# Reading a nanobody interface with LSm3

The site on LSm3 asks a binder to cover hydrocarbon while accommodating charge. On this target, the U6 snRNA-associated Sm-like protein from Saccharomycetales, aromatic and aliphatic side chains lie among acidic residues and an arginine, and any polar group that loses its water needs a new partner. The binder is a 124-residue nanobody.

Target sequence: MSTIQAEQQQDQQPLDLIRFQLDEYVLVKLRGARELKGKLQGYDSHCNMVLSDAEETIYTSNEDDDSENTSEEPIVKKTAMVFVRGDSVILISPIQ

Starting nanobody: QVQLVESGGGLVQAGGSLRLSCAASERLTGFLYHGWFRQAPGKEREFVAAISITGKSTDYADSVKGRFTISRDNNKNTISLQMNSLKPEDTAVYYCAAADDGLFRSTEEEYDHWGQGTQVTVSS

Predicted structure:
């Protein structure tokens, strides 16, 4: 019913995209070739976030274009809880 | 103005149960989480329990874990606190609270809206 749908969609705010990810695992890409996977516990109007059961992956950049067959293992850090400053966030996406 | 109204308080014997209810004037899904706090005479208000907007995540103070259960009913627009195995030290005024957003659910200062409170008295 299109009329009912229009009323149900009336208040789509930017934070609605983050709200539905509360209590779910999210991938957060950060500045500096870093990313976090963790359960979204909370956030505020500045997109600061708290993640629990978090895993930070820090990709060591090999800017050498002919870094041929060398696999550089990223640094992985596990943290029970982490605070993320909103100004460090490039994007947020769901994890399955 | 958001209004929260608690009900269900009263006098109960130790070992008994009570169910508190909190009616909200706005949709529950307008708030990132809800909580219950309590304040005994002469003491600071303390965290009791919180539940997320999705209902999938709950937090409890250690002193009530295993005895109290927070729940939400979006259809009735209510947050409830089931209190079992009550002890005299549970005697307090219980406050319902709601947060528009926030980072930490057990932190009183994160909550934007508060009810007037309902008295719970547990006698020996």

Every structure and binding outcome here comes from computation, not measurement. Numbering is sequential along each chain, with no antibody scheme applied.

At the start, the binder's first recognition loop, CDR1, meets target Arg19, Leu22 and Tyr43. CDR2 covers target Arg19, Leu22, Asp23 and Glu24. CDR3 lies across the target's strands, including Tyr43, Val50 and Phe83, and also reaches Asp23. Each mutant is built on the running best, initially this nanobody, and compared with it. All substitutions are in the binder.

## 1. L32N + F104I

The first mutant modeled is L32N + F104I, and it appears to impair binding. In CDR1, Leu32 rests against target Leu22 and Tyr43; Asn32 keeps both neighbors and adds hydrogen bonds to target Arg19 and Tyr43. In CDR3, Ile104 only grazes target Val50, which Phe104 covers. Binder Asp100 and Arg105 also gain hydrogen bonds, to target Arg19 and Gln41 respectively. The new polar contacts apparently fail to repay the lost hydrophobic surface, though neither substitution can be blamed separately.

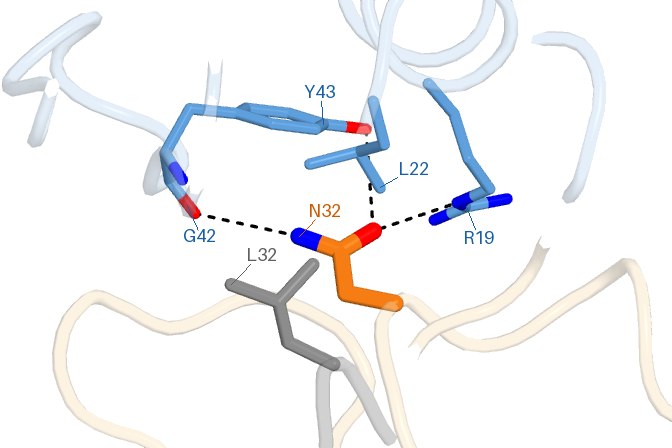
L32N near target Arg19, Leu22 and Tyr43, with the old side chain gray, the new one orange and target residues blue. The close-ups each come from a single predicted structure, whose polar contacts are dashed; some don't hold up in repeat predictions, and the text doesn't count them.

## 2. S52R

With S52R, predicted binding weakens sharply. Ser52 in CDR2 hydrogen-bonds to target Asp23, whereas the mutant cannot be placed reliably on the target. Arginine looks like a natural partner for a carboxylate, but it probably needs more room than this position offers.

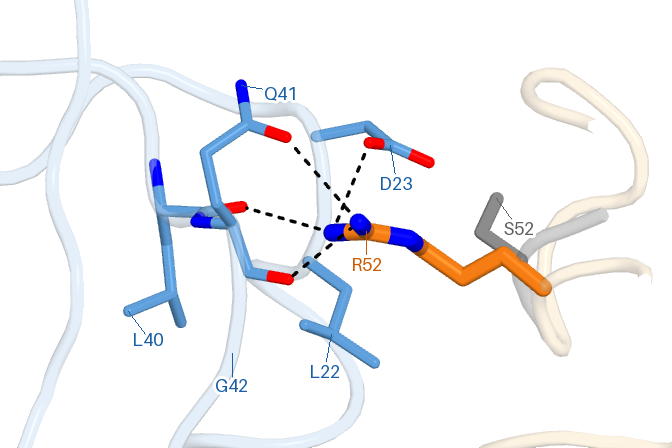
S52R with target Leu22, Asp23, Leu40, Gln41 and Gly42.

## 3. I53W

Between the running best and the I53W mutant, the better predicted binder is the mutant. Ile53 in CDR2 lies against target Arg19 and Leu22. Trp53 keeps those contacts, reaches target Phe20 and hydrogen-bonds to the Arg19 backbone. The indole plausibly suits this helix because it combines a broad nonpolar face with an NH donor. This mutant becomes the running best.

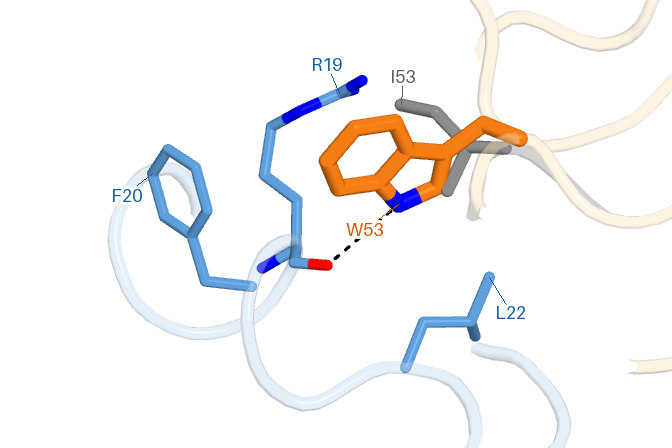
I53W with target Arg19, Phe20 and Leu22.

## 4. T54S + D101N

With T54S + D101N installed, the nanobody is expected to be a far poorer binder. In CDR2, Ser54 preserves the hydrogen bond from Thr54 to target Asp23. In CDR3, Asp101 touches target Asp44 and bonds to the backbone of target Ser45; Asn101 touches target Tyr43 and Asp44 but loses that bond. An amide is a weaker acceptor than a carboxylate, making D101N the likelier cause, although the pair leaves this unproven.

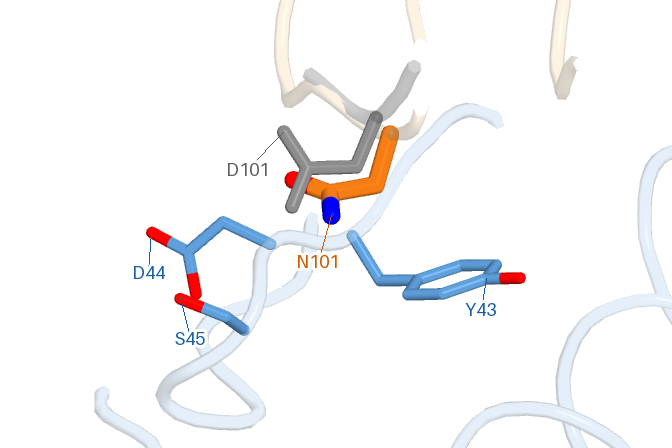
D101N with target Tyr43, Asp44 and Ser45.

## 5. L103Y

The thing to know about L103Y is that it weakens the modeled interaction. Leu103 in CDR3 nestles among target Tyr43, Asn48, Met49, Val50 and Phe83. Tyr103 gains a hydrogen bond to target Asp44 but gives up Met49. Over in CDR2, the bond that Ser57 makes to target Asp23 in the running best also disappears. The larger, flatter side chain may shift how the whole nanobody sits.

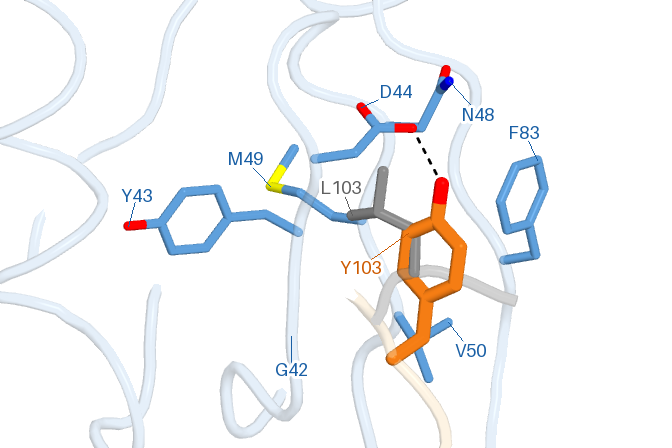
L103Y with target Tyr43, Asp44, Asn48, Met49, Val50 and Phe83.

## 6. G102H

Put simply, G102H is predicted to make the binder hold much less tightly. Gly102 in CDR3 forms a main-chain hydrogen bond with the backbone of target Tyr43, and with histidine no dependable binding geometry emerges. Such a close approach may require glycine's lack of a side chain or its unusual backbone freedom.

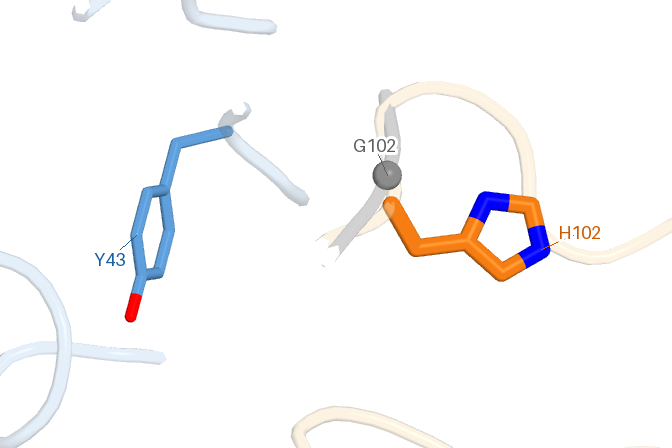
G102H with target Tyr43.

## 7. S52D + S57D

Here the modeled change is S52D + S57D, and it appears to impair binding severely. Both CDR2 serines hydrogen-bond to target Asp23, and the mutant finds no convincing placement. The likely reason is that donors have been replaced by negative charges right beside a target carboxylate.

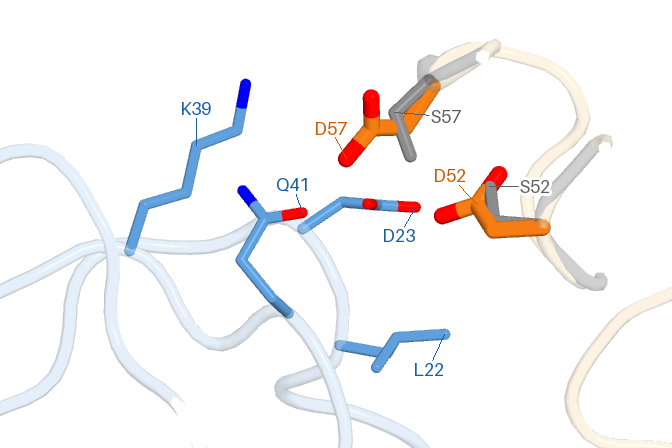
S52D + S57D laid onto the earlier design's pose, with target Leu22, Asp23, Lys39 and Gln41.

## 8. S57R

With S57R, computed binding falls steeply. Replacing Ser57 removes a CDR2 hydroxyl that bonds to target Asp23, and the resulting complex is too uncertain to read. As at binder position 52, complementary charge seems unable to make up for excess bulk.

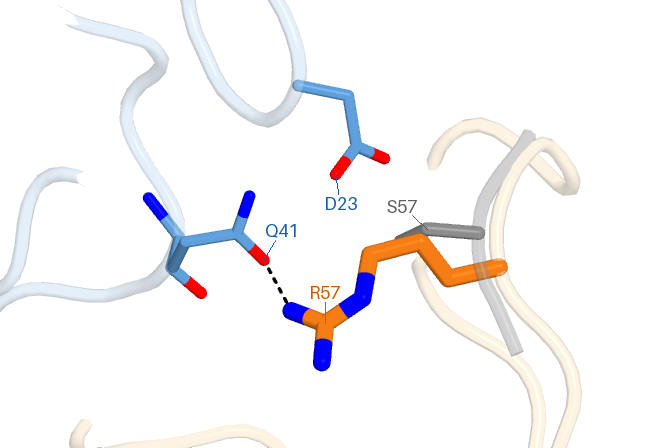
S57R with target Asp23 and Gln41.

## 9. S57P

Of the running best and the S57P mutant, the prediction prefers the running best. Pro57 still touches target Asp23 but cannot donate serine's hydrogen bond, and neighboring binder Lys56 loses its salt bridge to target Glu24. Proline's ring may distort CDR2, while its compactness could explain why it costs less than arginine.

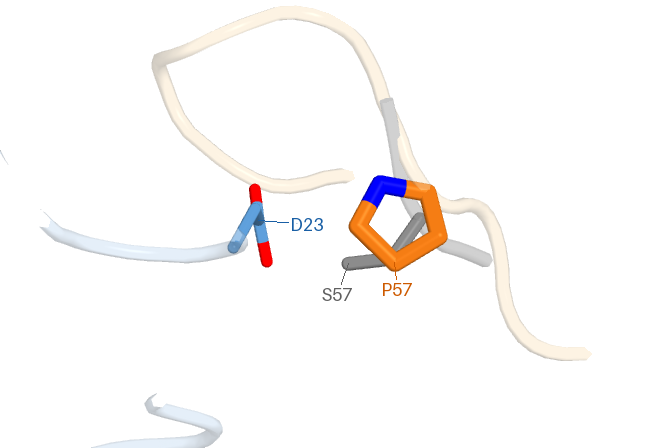
S57P with target Asp23.

## 10. Y33F

With Y33F in place, the nanobody is predicted to be a superior binder. Neither Tyr33 nor Phe33 in CDR1 has a persistent contact with the target, so the contacts do not explain the gain. Removing the hydroxyl might affect how the loop settles. Y33F joins I53W in the running best.

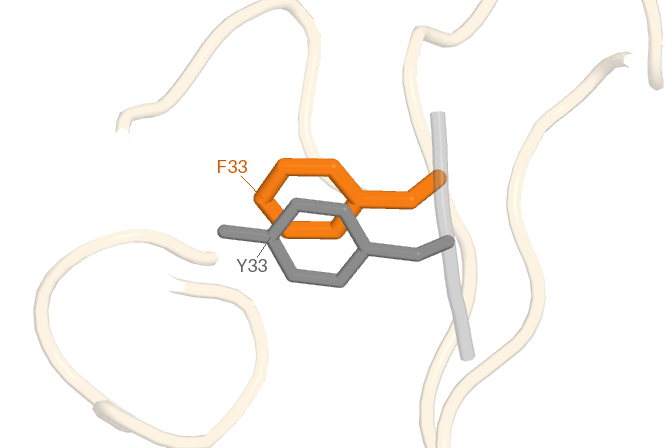
Y33F, with no target residue close enough to be drawn.

## 11. G30N

The point about G30N is that it leaves the predicted interaction essentially alone. Gly30 in CDR1 only brushes target Arg19, and Asn30 does the same. Unlike binder Gly102, this glycine seems to have room for a side chain. The substitution is not carried forward.

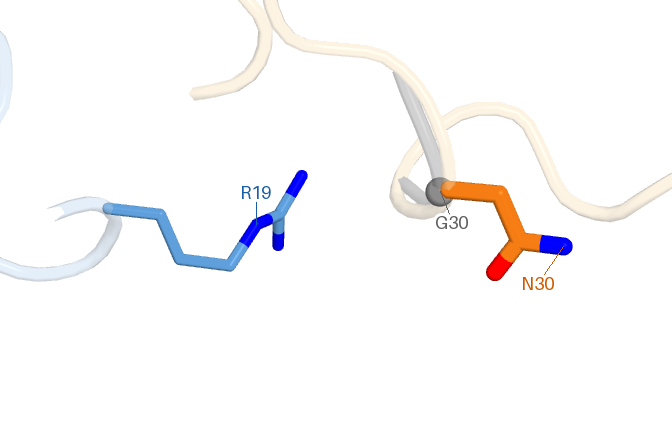
G30N with target Arg19.

## 12. T29D + F104Y

In short, T29D + F104Y makes the modeled binder stick more tightly. In CDR1, Asp29 retains the backbone hydrogen bond that Thr29 makes with target Arg19. In CDR3, Tyr104 lies against target Val50 as Phe104 does. These unchanged contacts do not account for the gain. A negative charge near the arginine could help, as could a more polar ring, but neither is tested alone. Both substitutions enter the running best.

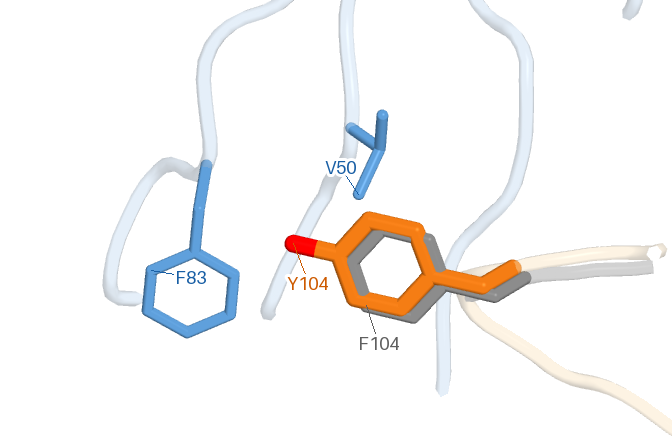
F104Y with target Val50 and Phe83.

## 13. T107R

This mutant models T107R, which appears to leave binding about the same. Neither Thr107 nor Arg107 in CDR3 engages the target consistently. Adding positive charge seems to achieve little without a partner, even at a site with several acids, and the running best keeps threonine.

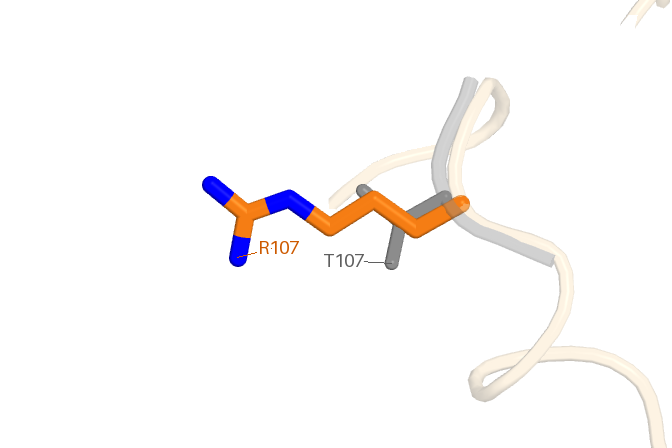
T107R, with no target residue near enough to show.

## 14. L32W + L103Y

With L32W + L103Y, predicted binding weakens greatly. Binder Leu32 covers target Leu22 and Tyr43, and binder Leu103 occupies the adjoining patch around target Val50 and Phe83. The mutant has no trustworthy bound arrangement. L103Y alone is less damaging on an earlier background, which suggests that Trp32 adds to the harm, perhaps by crowding the target tyrosine that both leucines touch.

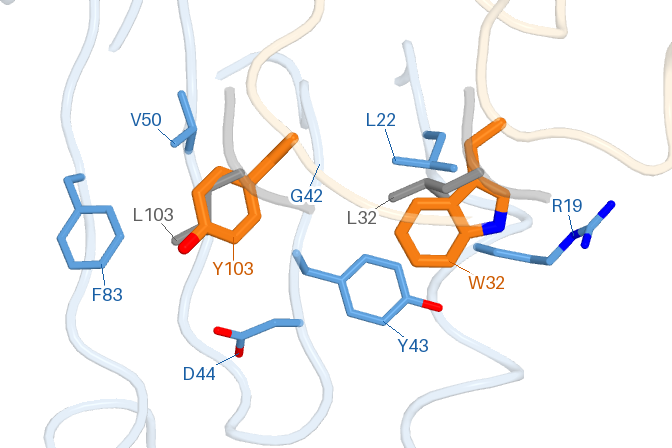
L32W + L103Y with target Arg19, Leu22, Tyr43, Asp44, Val50 and Phe83.

## 15. T54I + D101S

Between the running best and T54I + D101S, the running best is by far the better predicted binder. Ile54 lacks the hydroxyl that bonds Thr54 to target Asp23 and makes only glancing contact. Ser101 loses the bond from Asp101 to the backbone of target Ser45 and merely skims that region. The blame cannot be divided, but mutant 4 loses the same backbone bond and also fares much worse.

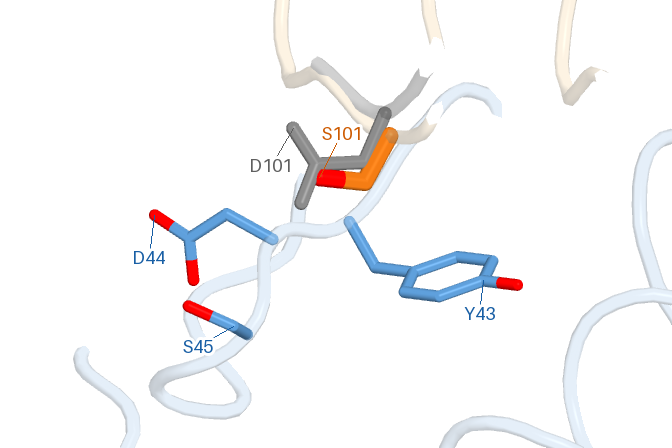
D101S with target Tyr43, Asp44 and Ser45.

## 16. W53L + R105H

Carrying W53L + R105H, the nanobody is expected to be a much inferior binder. Leu53 still touches target Arg19 but loses tryptophan's hydrogen bond and its reach to target Phe20 and Leu22. In CDR3, Arg105 forms a salt bridge with target Asp23 and bonds to the backbone of target Gln41, while His105 holds no lasting contact. Histidine is shorter and mostly neutral, so both substitutions plausibly contribute.

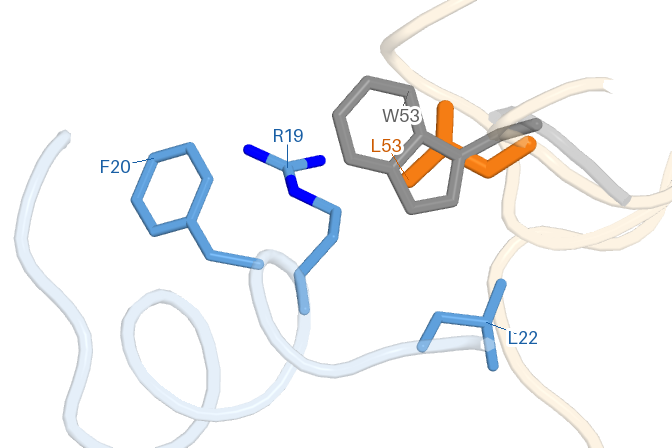
W53L with target Arg19, Phe20 and Leu22.

## 17. H34N

What matters about H34N is that the computed interaction hardly changes. Neither His34 nor Asn34 in CDR1 maintains contact with the target, which fits the neutral result. The running best retains histidine.

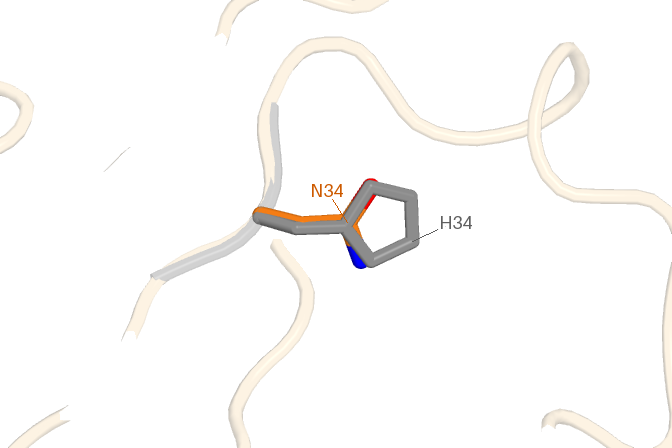
H34N, with no target residue within drawing range.

## 18. W53I

Put simply, W53I is predicted to loosen the binder's hold. Ile53 touches target Arg19 and Leu22 but forfeits the Phe20 contact and the indole's bond to the Arg19 backbone. In CDR1, the backbone hydrogen bond to that arginine moves from binder Asp29 to Gly30. This reversal of mutant 3 indicates that tryptophan still helps alongside the later substitutions, and Trp53 stays.

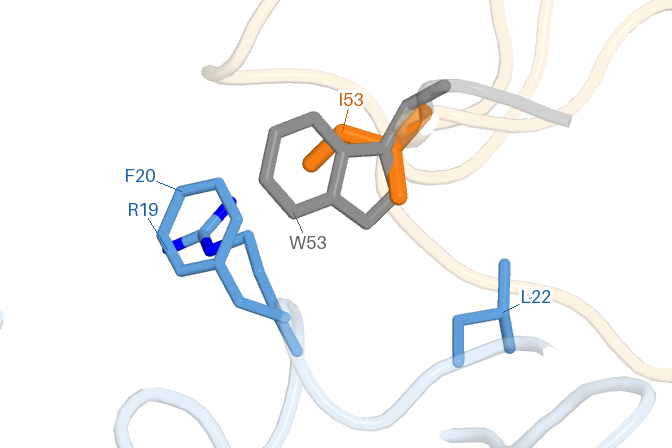
W53I with target Arg19, Phe20 and Leu22.

## The overall best design

The best design is mutant 12, which carries T29D + Y33F + I53W + F104Y. It is predicted to bind far better than the starting nanobody, with moderate confidence in the modeled interface.

Final sequence: QVQLVESGGGLVQAGGSLRLSCAASERLDGFLFHGWFRQAPGKEREFVAAISWTGKSTDYADSVKGRFTISRDNNKNTISLQMNSLKPEDTAVYYCAAADDGLYRSTEEEYDHWGQGTQVTVSS

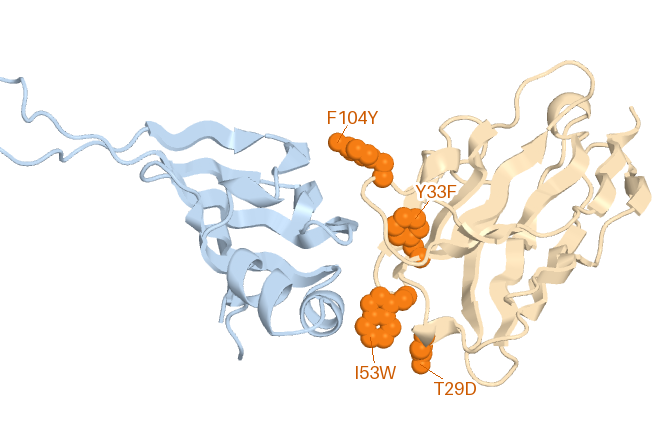
The whole final complex, with the target pale blue, the binder pale orange and side chains that differ from the start as orange spheres.

## What LSm3 wants from a binder

Around target Asp23, the predictions favor small hydroxyl donors at binder positions 52, 54 and 57. Positive charge comes from binder Arg105, paired with target Asp23, and binder Lys56, paired with target Glu24. Against target Arg19, Phe20 and Leu22, they favor tryptophan at binder position 53.

Along the target's strands, they favor leucines at binder positions 32 and 103, glycine at 102 for backbone pairing, and probably aspartate at 101 and an aromatic ring at 104. Binder Phe33 helps without steady contact, while Asp29 and Tyr104 are supported only as a pair.

The predictions argue against arginine at binder position 52 or 57, acids at both, proline at 57, histidine at 102 and large aromatic rings in place of the two leucines. They favor keeping the close fit and existing polar partners over adding a hydrogen bond or an opposite charge at their expense.